# Fitting an antibody Fv to an ASCH domain

How does an antibody grip a surface that mixes positive charge with greasy patches? This site, on an ASCH domain-containing protein from the TACK group, sets lysines and arginines among hydrophobic side chains and exposed backbone. Polar groups there must give up water to meet a partner, so new contacts can cost as much as they return.

Target sequence: MPTFLAKKEVFIWLMQGKKTIDVRKGNPQRGGTIQFICGPHRLLLRVVETQSGRLSDVIRPDNFRQVIPSATSVDDAVAYLRRIYGVYDGVFTAYTVAP

Starting Fv: VH: QVQLVQSGAEVKKPGASVKVSCKASGYTFDDYNISWVRQAPGQGLEWMGVIDSVDNTAYAQKLQGRVTMTTDTSTSTAYMELRSLRSDDTAVYYCARLKDSAADVWGQGTTVTVSS VL: DIQMTQSPSSLSASVGDRVTITCRASEDIDNYLSWYQQKPGKAPKLLIYAASTLQTGVPSRFSGSGSGTDFTLTISSLQPEDFATYYCQQFQPPFTFGQGTKLEIK

The two are predicted to dock like this:
Amino acid sequence: MPTFLAKKEVFIWLMQGKKTIDVRKGNPQRGGTIQFICGPHRLLLRVVETQSGRLSDVIRPDNFRQVIPSATSVDDAVAYLRRIYGVYDGVFTAYTVAP
Amino acid sequence: QVQLVQSGAEVKKPGASVKVSCKASGYTFDDYNISWVRQAPGQGLEWMGVIDSVDNTAYAQKLQGRVTMTTDTSTSTAYMELRSLRSDDTAVYYCARLKDSAADVWGQGTTVTVSS
Amino acid sequence: DIQMTQSPSSLSASVGDRVTITCRASEDIDNYLSWYQQKPGKAPKLLIYAASTLQTGVPSRFSGSGSGTDFTLTISSLQPEDFATYYCQQFQPPFTFGQGTKLEIK
């Protein structure tokens, strides 16, 4: 089971079900469940599917709101993730998750 | 070969701070979390906290307010700083990589001695 | 916080013995439990993760079982290099350890 730490805003989006796709650096970690952690709080979400690629491959016009609920465009969602991940230009994995 | 190499032993006075480094090699640092664990002389393992490569953290409640964990991804290095040191903070401090809900690779440990 | 209670706290055994160490969680932790071996002056070494999965390079005489709250580490035939302290750890925050089990030569 992967353990993913999250910023408070991101964790709230996951709890609300507004965010259903979580994008992380690297190749897919194995497991049918992800443990999300924000401080003392945890949330278990089931992995529905994974997709790996460059950031531009995994964030698309059809999914960017599920990645970053506050985003108004793909570019806006990418900019949000760039503030977190910087200029890293390797593999990202998108985890589609559900309760 | 996956390896975590920690900074050297430290001797501190009560009230001081200590910052231990943990340099990773042989894997993609950004892919995994780093956990910090300490062990007082003759005692068991005590979990201190966990950090990811973008500096999200979760700390043991006992240490909340005294501990700060950070990373520098350009050097593949994790850091743990413990402030307001007390004699009961004397311990060996370990970093460990978390993979598959397990600490699968450990640093060699850093001895911190807090003496009045 | 989830408390992890190991039994026994210490144990004397002979080479060739079958050894069983238990770990009990104060709450259901599913199978998110790992076992470590630690020798004096050394870092802990992962033996078992996900309650029962043997870590690569660990001898097959080590096995783990259990789920929920009750977990067991078994050494089927004790070897001289197995005399150490053993710890369980659970992986719901905070990621607490058991207090340890010291395995000594008889």

All structures and binding effects here are model predictions, not experimental findings. Binder residues carry HC (heavy chain) or LC (light chain) and are numbered sequentially along each chain; untagged residues belong to the target. Each variant is compared with the baseline, the best design so far.

## LC p.Tyr32Ser

LC Tyr32, in CDR-L1, rests against Met1. Is shrinking it to serine harmful or helpful to the complex?

Neither; the prediction is roughly neutral, and the baseline stays. Serine only grazes Met1, suggesting that the ring's contact contributes little.

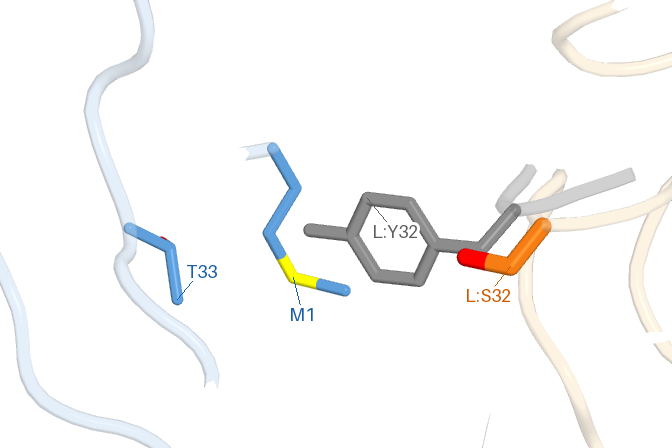
LC p.Tyr32Ser near Met1 and Thr33, with the old side chain gray, the new one orange and target residues blue. Each close-up shows one of several predicted models, with close polar atoms joined by dashes; the text follows the consensus of the predictions, so the two can differ.

## HC p.Asp31Leu + p.Asp52Arg

HC Asp31, in CDR-H1, has a backbone hydrogen bond with Gln29, while HC Asp52, in CDR-H2, brushes Leu5 and Arg24. How do leucine and arginine rate as replacements?

Very harmful, by prediction, and both are dropped. The model finds no reliable binding arrangement. Removing two acids and adding a positive charge near Arg24 may cause repulsion, though neither substitution is tested alone.

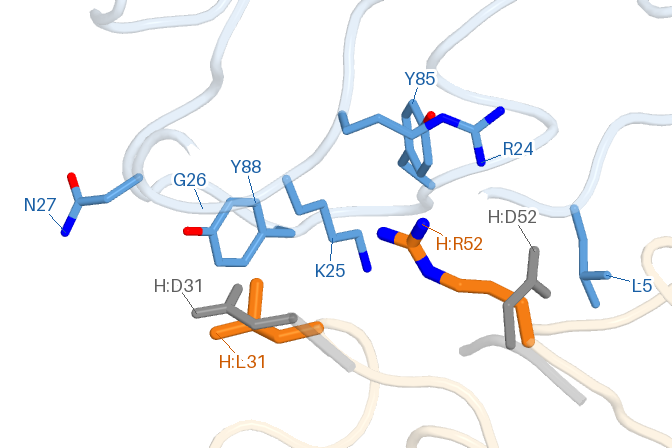
HC p.Asp31Leu + p.Asp52Arg with target residues including Leu5, Arg24 and Lys25.

## HC p.Asp30Asn + p.Asn56Asp

HC Asp30, in CDR-H1, forms a salt bridge with Lys25. HC Asn56, in CDR-H2, lies against Leu5 and hydrogen-bonds to Lys7. Is the effect of swapping acid and amide positive, negative or null?

Negative for predicted affinity, so the baseline stands. HC Asn30 touches Lys25 without the salt bridge, while HC Asp56 keeps Leu5 and pairs with Lys7. The new ion pair apparently fails to replace the old.

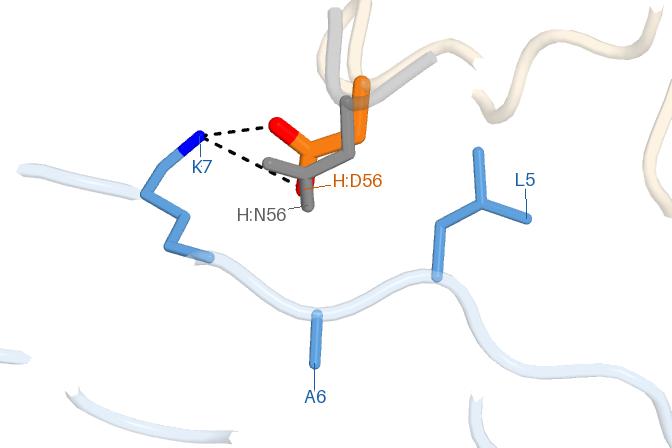
HC p.Asn56Asp beside Leu5, Ala6 and Lys7.

## HC p.Asp30Asn + p.Asn56Ser

Here the Lys25 partner, HC Asp30, again becomes asparagine, while the Lys7 partner, HC Asn56, becomes serine. Does this variant retain less affinity than the baseline?

Yes, far less in the model, and it is discarded. HC Ser56 still meets Leu5, but both the Lys7 bond and the Lys25 salt bridge are gone. Since the previous variant differs only at HC position 56, reaching Lys7 probably matters.

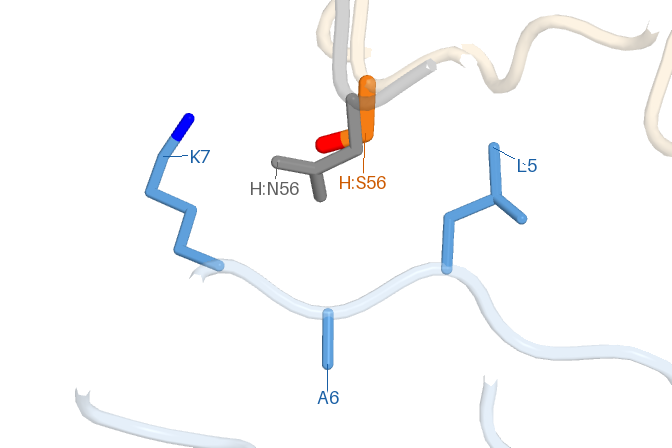
HC p.Asn56Ser beside Leu5, Ala6 and Lys7.

## LC p.Asp30Asn + p.Gln92Leu

LC Asp30, in CDR-L1, has no lasting target contact. LC Gln92, in CDR-L3, leans on Arg42 and hydrogen-bonds to it. Is the variant with asparagine and leucine a stronger binder?

Yes, it is predicted to be stronger and becomes the baseline. LC Asn30 stays uninvolved, LC Leu92 packs against Arg42, and LC Glu27 gains a salt bridge to that arginine. Leucine may suit arginine's hydrocarbon stem while freeing its charged tip, but the two substitutions share the credit.

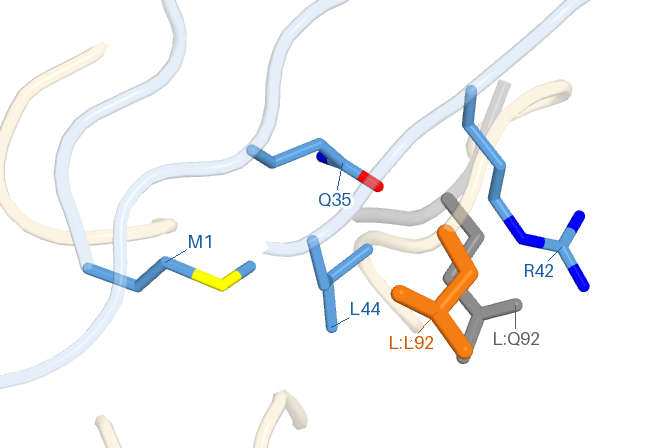
LC p.Gln92Leu among Met1, Gln35, Arg42 and Leu44.

## HC p.Val50Ser + p.Asp100Arg

HC Val50, in CDR-H2, sits against Leu5, and HC Asp100, in CDR-H3, skims Met1 and Arg30. Are serine and arginine harmful or helpful here?

Severely harmful in the prediction, and neither is kept. No dependable docked structure emerges. Lost hydrophobic packing, repulsion from Arg30, or both could be responsible.

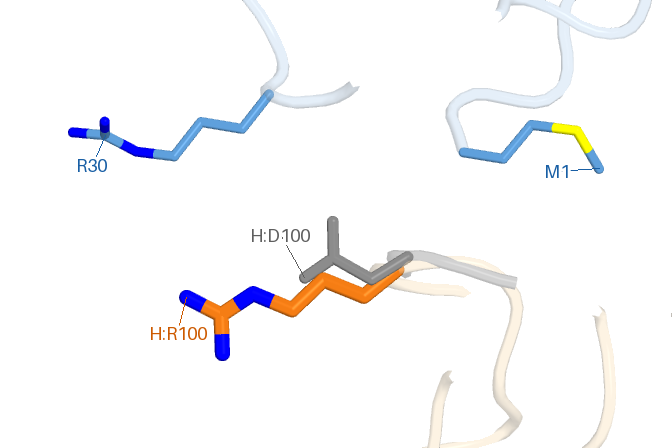
HC p.Asp100Arg near Met1 and Arg30, with the variant laid onto the earlier design's pose.

## HC p.Asp31Glu + p.Val54Asp

HC Asp31 has its backbone bond with Gln29, and HC Val54, in CDR-H2, touches Ile84. How does the change to glutamate and aspartate rate for binding?

Beneficial, according to the model, and both enter the baseline. HC Glu31 keeps the Gln29 bond and adds contact with Gly26. HC Asp54 packs against Ile84 and Tyr85, forms a salt bridge with Lys25 and makes a backbone hydrogen bond with Lys7.

Nearby, HC Ser53 now bonds to Lys25, HC Asp30 meets Tyr88 and HC Asn56 settles against Lys7. A fuller network around the lysines plausibly explains the gain, though neither substitution is isolated.

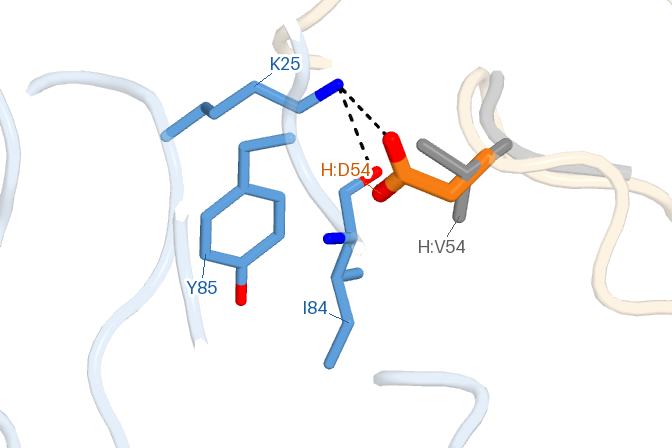
HC p.Val54Asp beside Lys25, Ile84 and Tyr85.

## HC p.Ser53Asp

HC Ser53, in CDR-H2, hydrogen-bonds to Lys25. Is the effect of aspartate here positive, negative or null?

Negative, the model predicts, so serine stays. HC Asp53 forms a salt bridge with Lys25, but HC Glu31 loses its Gln29 bond and HC Asn56 its packing against Lys7. With two acids already on Lys25, a third may crowd like charges together.

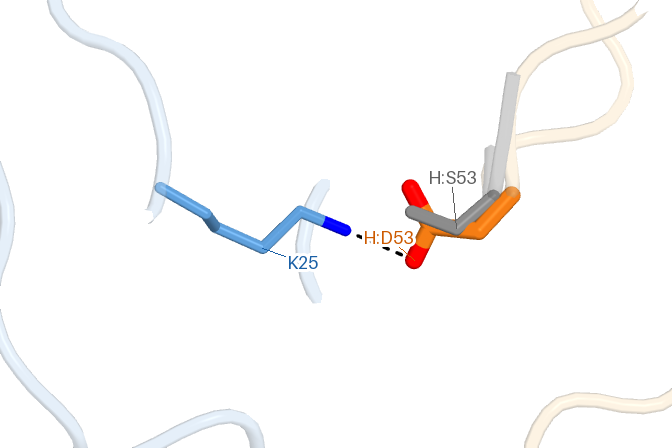
HC p.Ser53Asp next to Lys25.

## HC p.Asp52Gln

HC Asp52 makes only glancing contact with Leu5 and Arg24. Does the glutamine variant retain less affinity than the baseline?

Yes, predicted affinity falls, and aspartate remains. HC Gln52 packs against Leu5 and hydrogen-bonds to its backbone and to Arg24. However, HC Asp54 loses its links to Lys7, Lys25 and Tyr85. The longer side chain seems to gain contacts at the expense of more valuable ones.

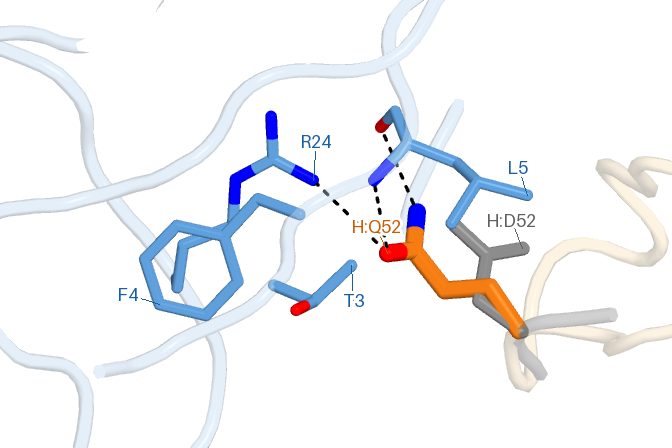
HC p.Asp52Gln with Thr3, Phe4, Leu5 and Arg24.

## HC p.Asp54Glu + p.Asp100Ala

HC Asp54 engages Lys7, Lys25, Ile84 and Tyr85, while HC Asp100 lies at the fringe of Met1 and Arg30. Do glutamate and alanine make a stronger binder?

No, a weaker one by prediction, and the baseline holds. HC Glu54 keeps all but the Lys7 backbone bond, and HC Ala100 remains peripheral. HC Glu31 trades its Gln29 bond for contact with Lys25, and HC Ser101 gains a bond to Thr3. Either the longer acid or the lost charge near Arg30 could be the cause.

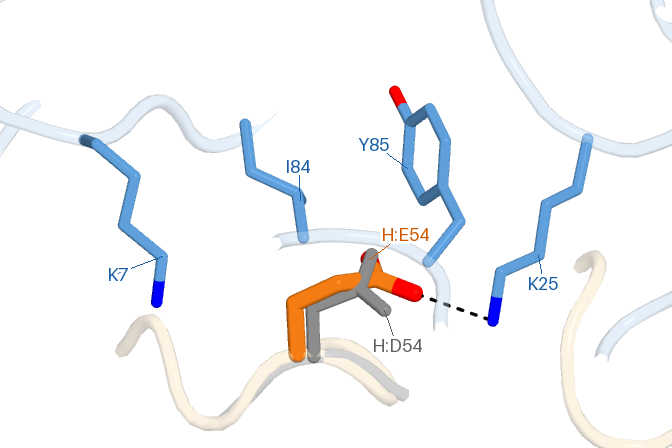
HC p.Asp54Glu with Lys7, Lys25, Ile84 and Tyr85.

## LC p.Pro93Phe

LC Pro93, in CDR-L3, nestles against Gln35, Ile37 and Arg42. Is phenylalanine harmful or helpful to the complex?

Helpful, in the prediction, and it joins the baseline. LC Phe93 packs against Ile37, Pro40 and Arg42, with backbone hydrogen bonds to Gln35 and Arg42. The larger ring probably covers more nonpolar surface, and removing proline frees the backbone and supplies an amide hydrogen.

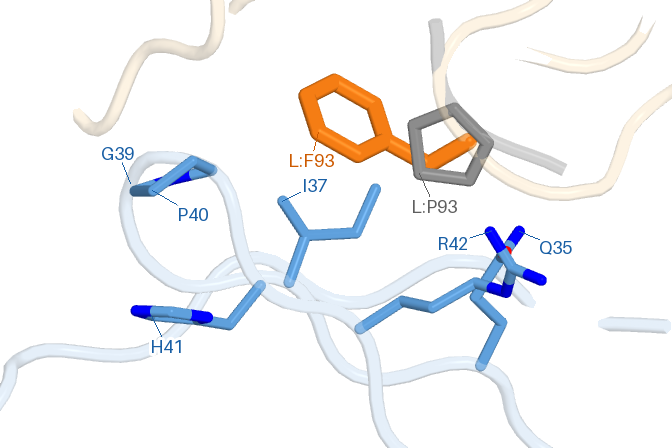
LC p.Pro93Phe with Gln35, Ile37, Pro40 and Arg42.

## HC p.Thr28His

HC Thr28, in CDR-H1, just reaches Tyr88. How does histidine rate in its place?

Neutral, most likely, in the model, so threonine stays. HC His28 makes no persistent target contact, which suggests a position outside the working interface.

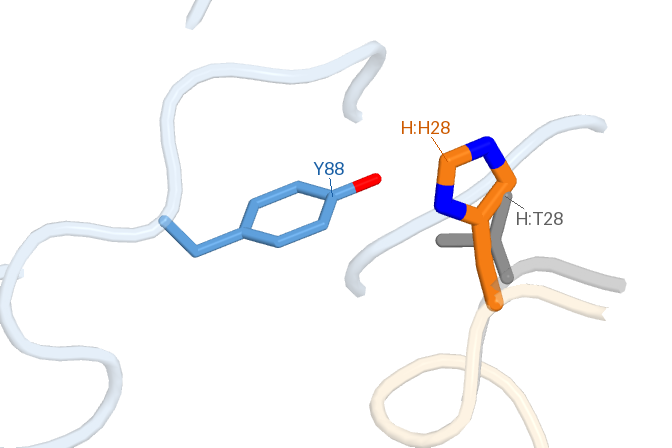
HC p.Thr28His near Tyr88.

## HC p.Asp30His + p.Ser101Phe

HC Asp30 pairs with Lys25 and touches Tyr88. HC Ser101, in CDR-H3, hydrogen-bonds to the Met1 backbone. Is the effect of histidine and phenylalanine positive, negative or null?

Negative for computed affinity, and both are left behind. The rings pack against the same residues, but the salt bridge and the Met1 bond vanish, as does a bond from HC Glu31 to Tyr88. Packing seems a poor substitute for these polar links.

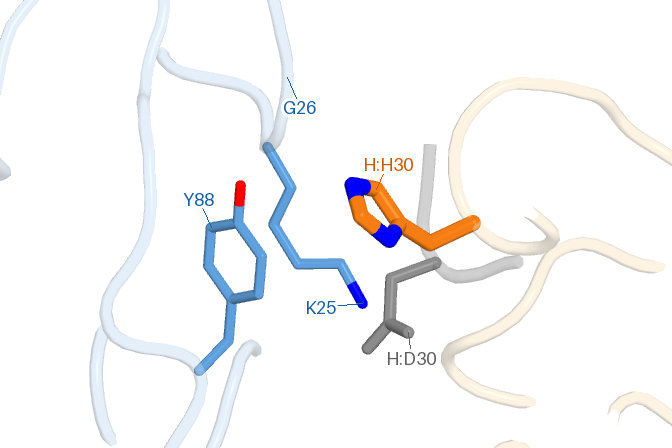
HC p.Asp30His with Lys25, Gly26 and Tyr88.

## LC p.Leu92Val

LC Leu92 lies against Arg42 and Leu44. Does the valine variant retain less affinity than the baseline?

No, about the same is predicted, and leucine stays. LC Val92 keeps only Arg42. HC Glu31 gains packing against Tyr88 but loses its Gln29 bond, and HC Asp30 loses its salt bridge. The contacts do not explain why these losses cost so little.

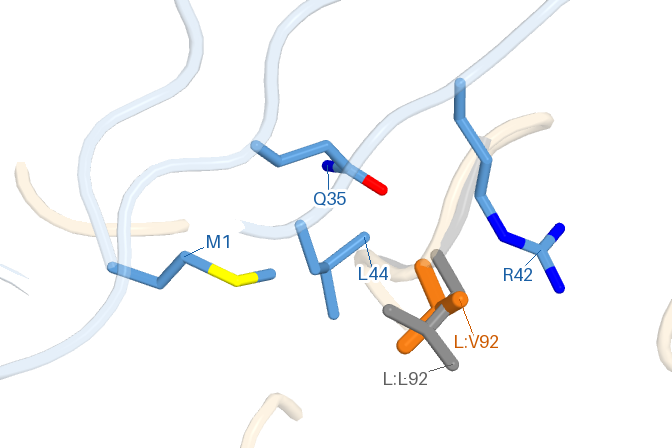
LC p.Leu92Val among Met1, Gln35, Arg42 and Leu44.

## HC p.Val50Ile + LC p.Phe95Asp

HC Val50 touches Leu5, and LC Phe95, in CDR-L3, touches Ile37. Is the variant with isoleucine and aspartate a stronger binder?

No, it is predicted to be equivalent, and the baseline is unchanged. HC Ile50 keeps Leu5, while LC Asp95 leaves the target. HC Asp52 gains packing against Leu5 and LC Leu92 against Met1, but LC Phe93 loses its Arg42 packing and HC Glu31 its Gln29 bond. Gains and losses may cancel.

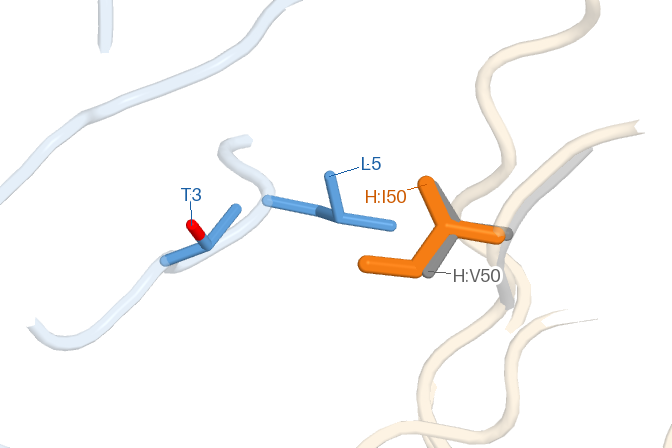
HC p.Val50Ile beside Thr3 and Leu5.

## What does this target want from a binder?

The best design carries HC p.Asp31Glu + p.Val54Asp and LC p.Asp30Asn + p.Gln92Leu + p.Pro93Phe. It is predicted to bind far better than the start, with a confidently modelled interface.

Final Fv: VH: QVQLVQSGAEVKKPGASVKVSCKASGYTFDEYNISWVRQAPGQGLEWMGVIDSDDNTAYAQKLQGRVTMTTDTSTSTAYMELRSLRSDDTAVYYCARLKDSAADVWGQGTTVTVSS VL: DIQMTQSPSSLSASVGDRVTITCRASEDINNYLSWYQQKPGKAPKLLIYAASTLQTGVPSRFSGSGSGTDFTLTISSLQPEDFATYYCQQFLFPFTFGQGTKLEIK

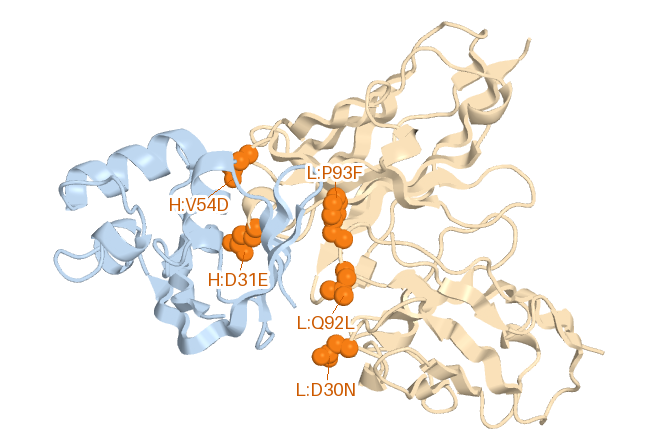
The whole final complex, with the target pale blue, the binder pale orange and side chains that differ from the start as orange spheres.

Around Lys25, the predictions favor aspartates at HC positions 30 and 54, with a neutral serine at HC 53. They favor an HC 56 side chain that can bond to Lys7, and keep HC Glu31 beside Gln29 and Tyr88. Nonpolar HC Val50 covers Leu5, while the small polar HC Asn33 and HC Ser101 meet the backbone of Thr3 and Met1.

Around Ile37 and Arg42, the predictions favor phenylalanine at LC 93 and leucine or valine at LC 92, with LC Glu27 answering the arginine's charge. HC 28 and LC 32 appear tolerant.

They disfavor a third acid at Lys25 and glutamine at HC 52, where new bonds come with losses nearby. Arginine in place of HC Asp52 or HC Asp100 also looks risky, although each is seen only alongside another substitution.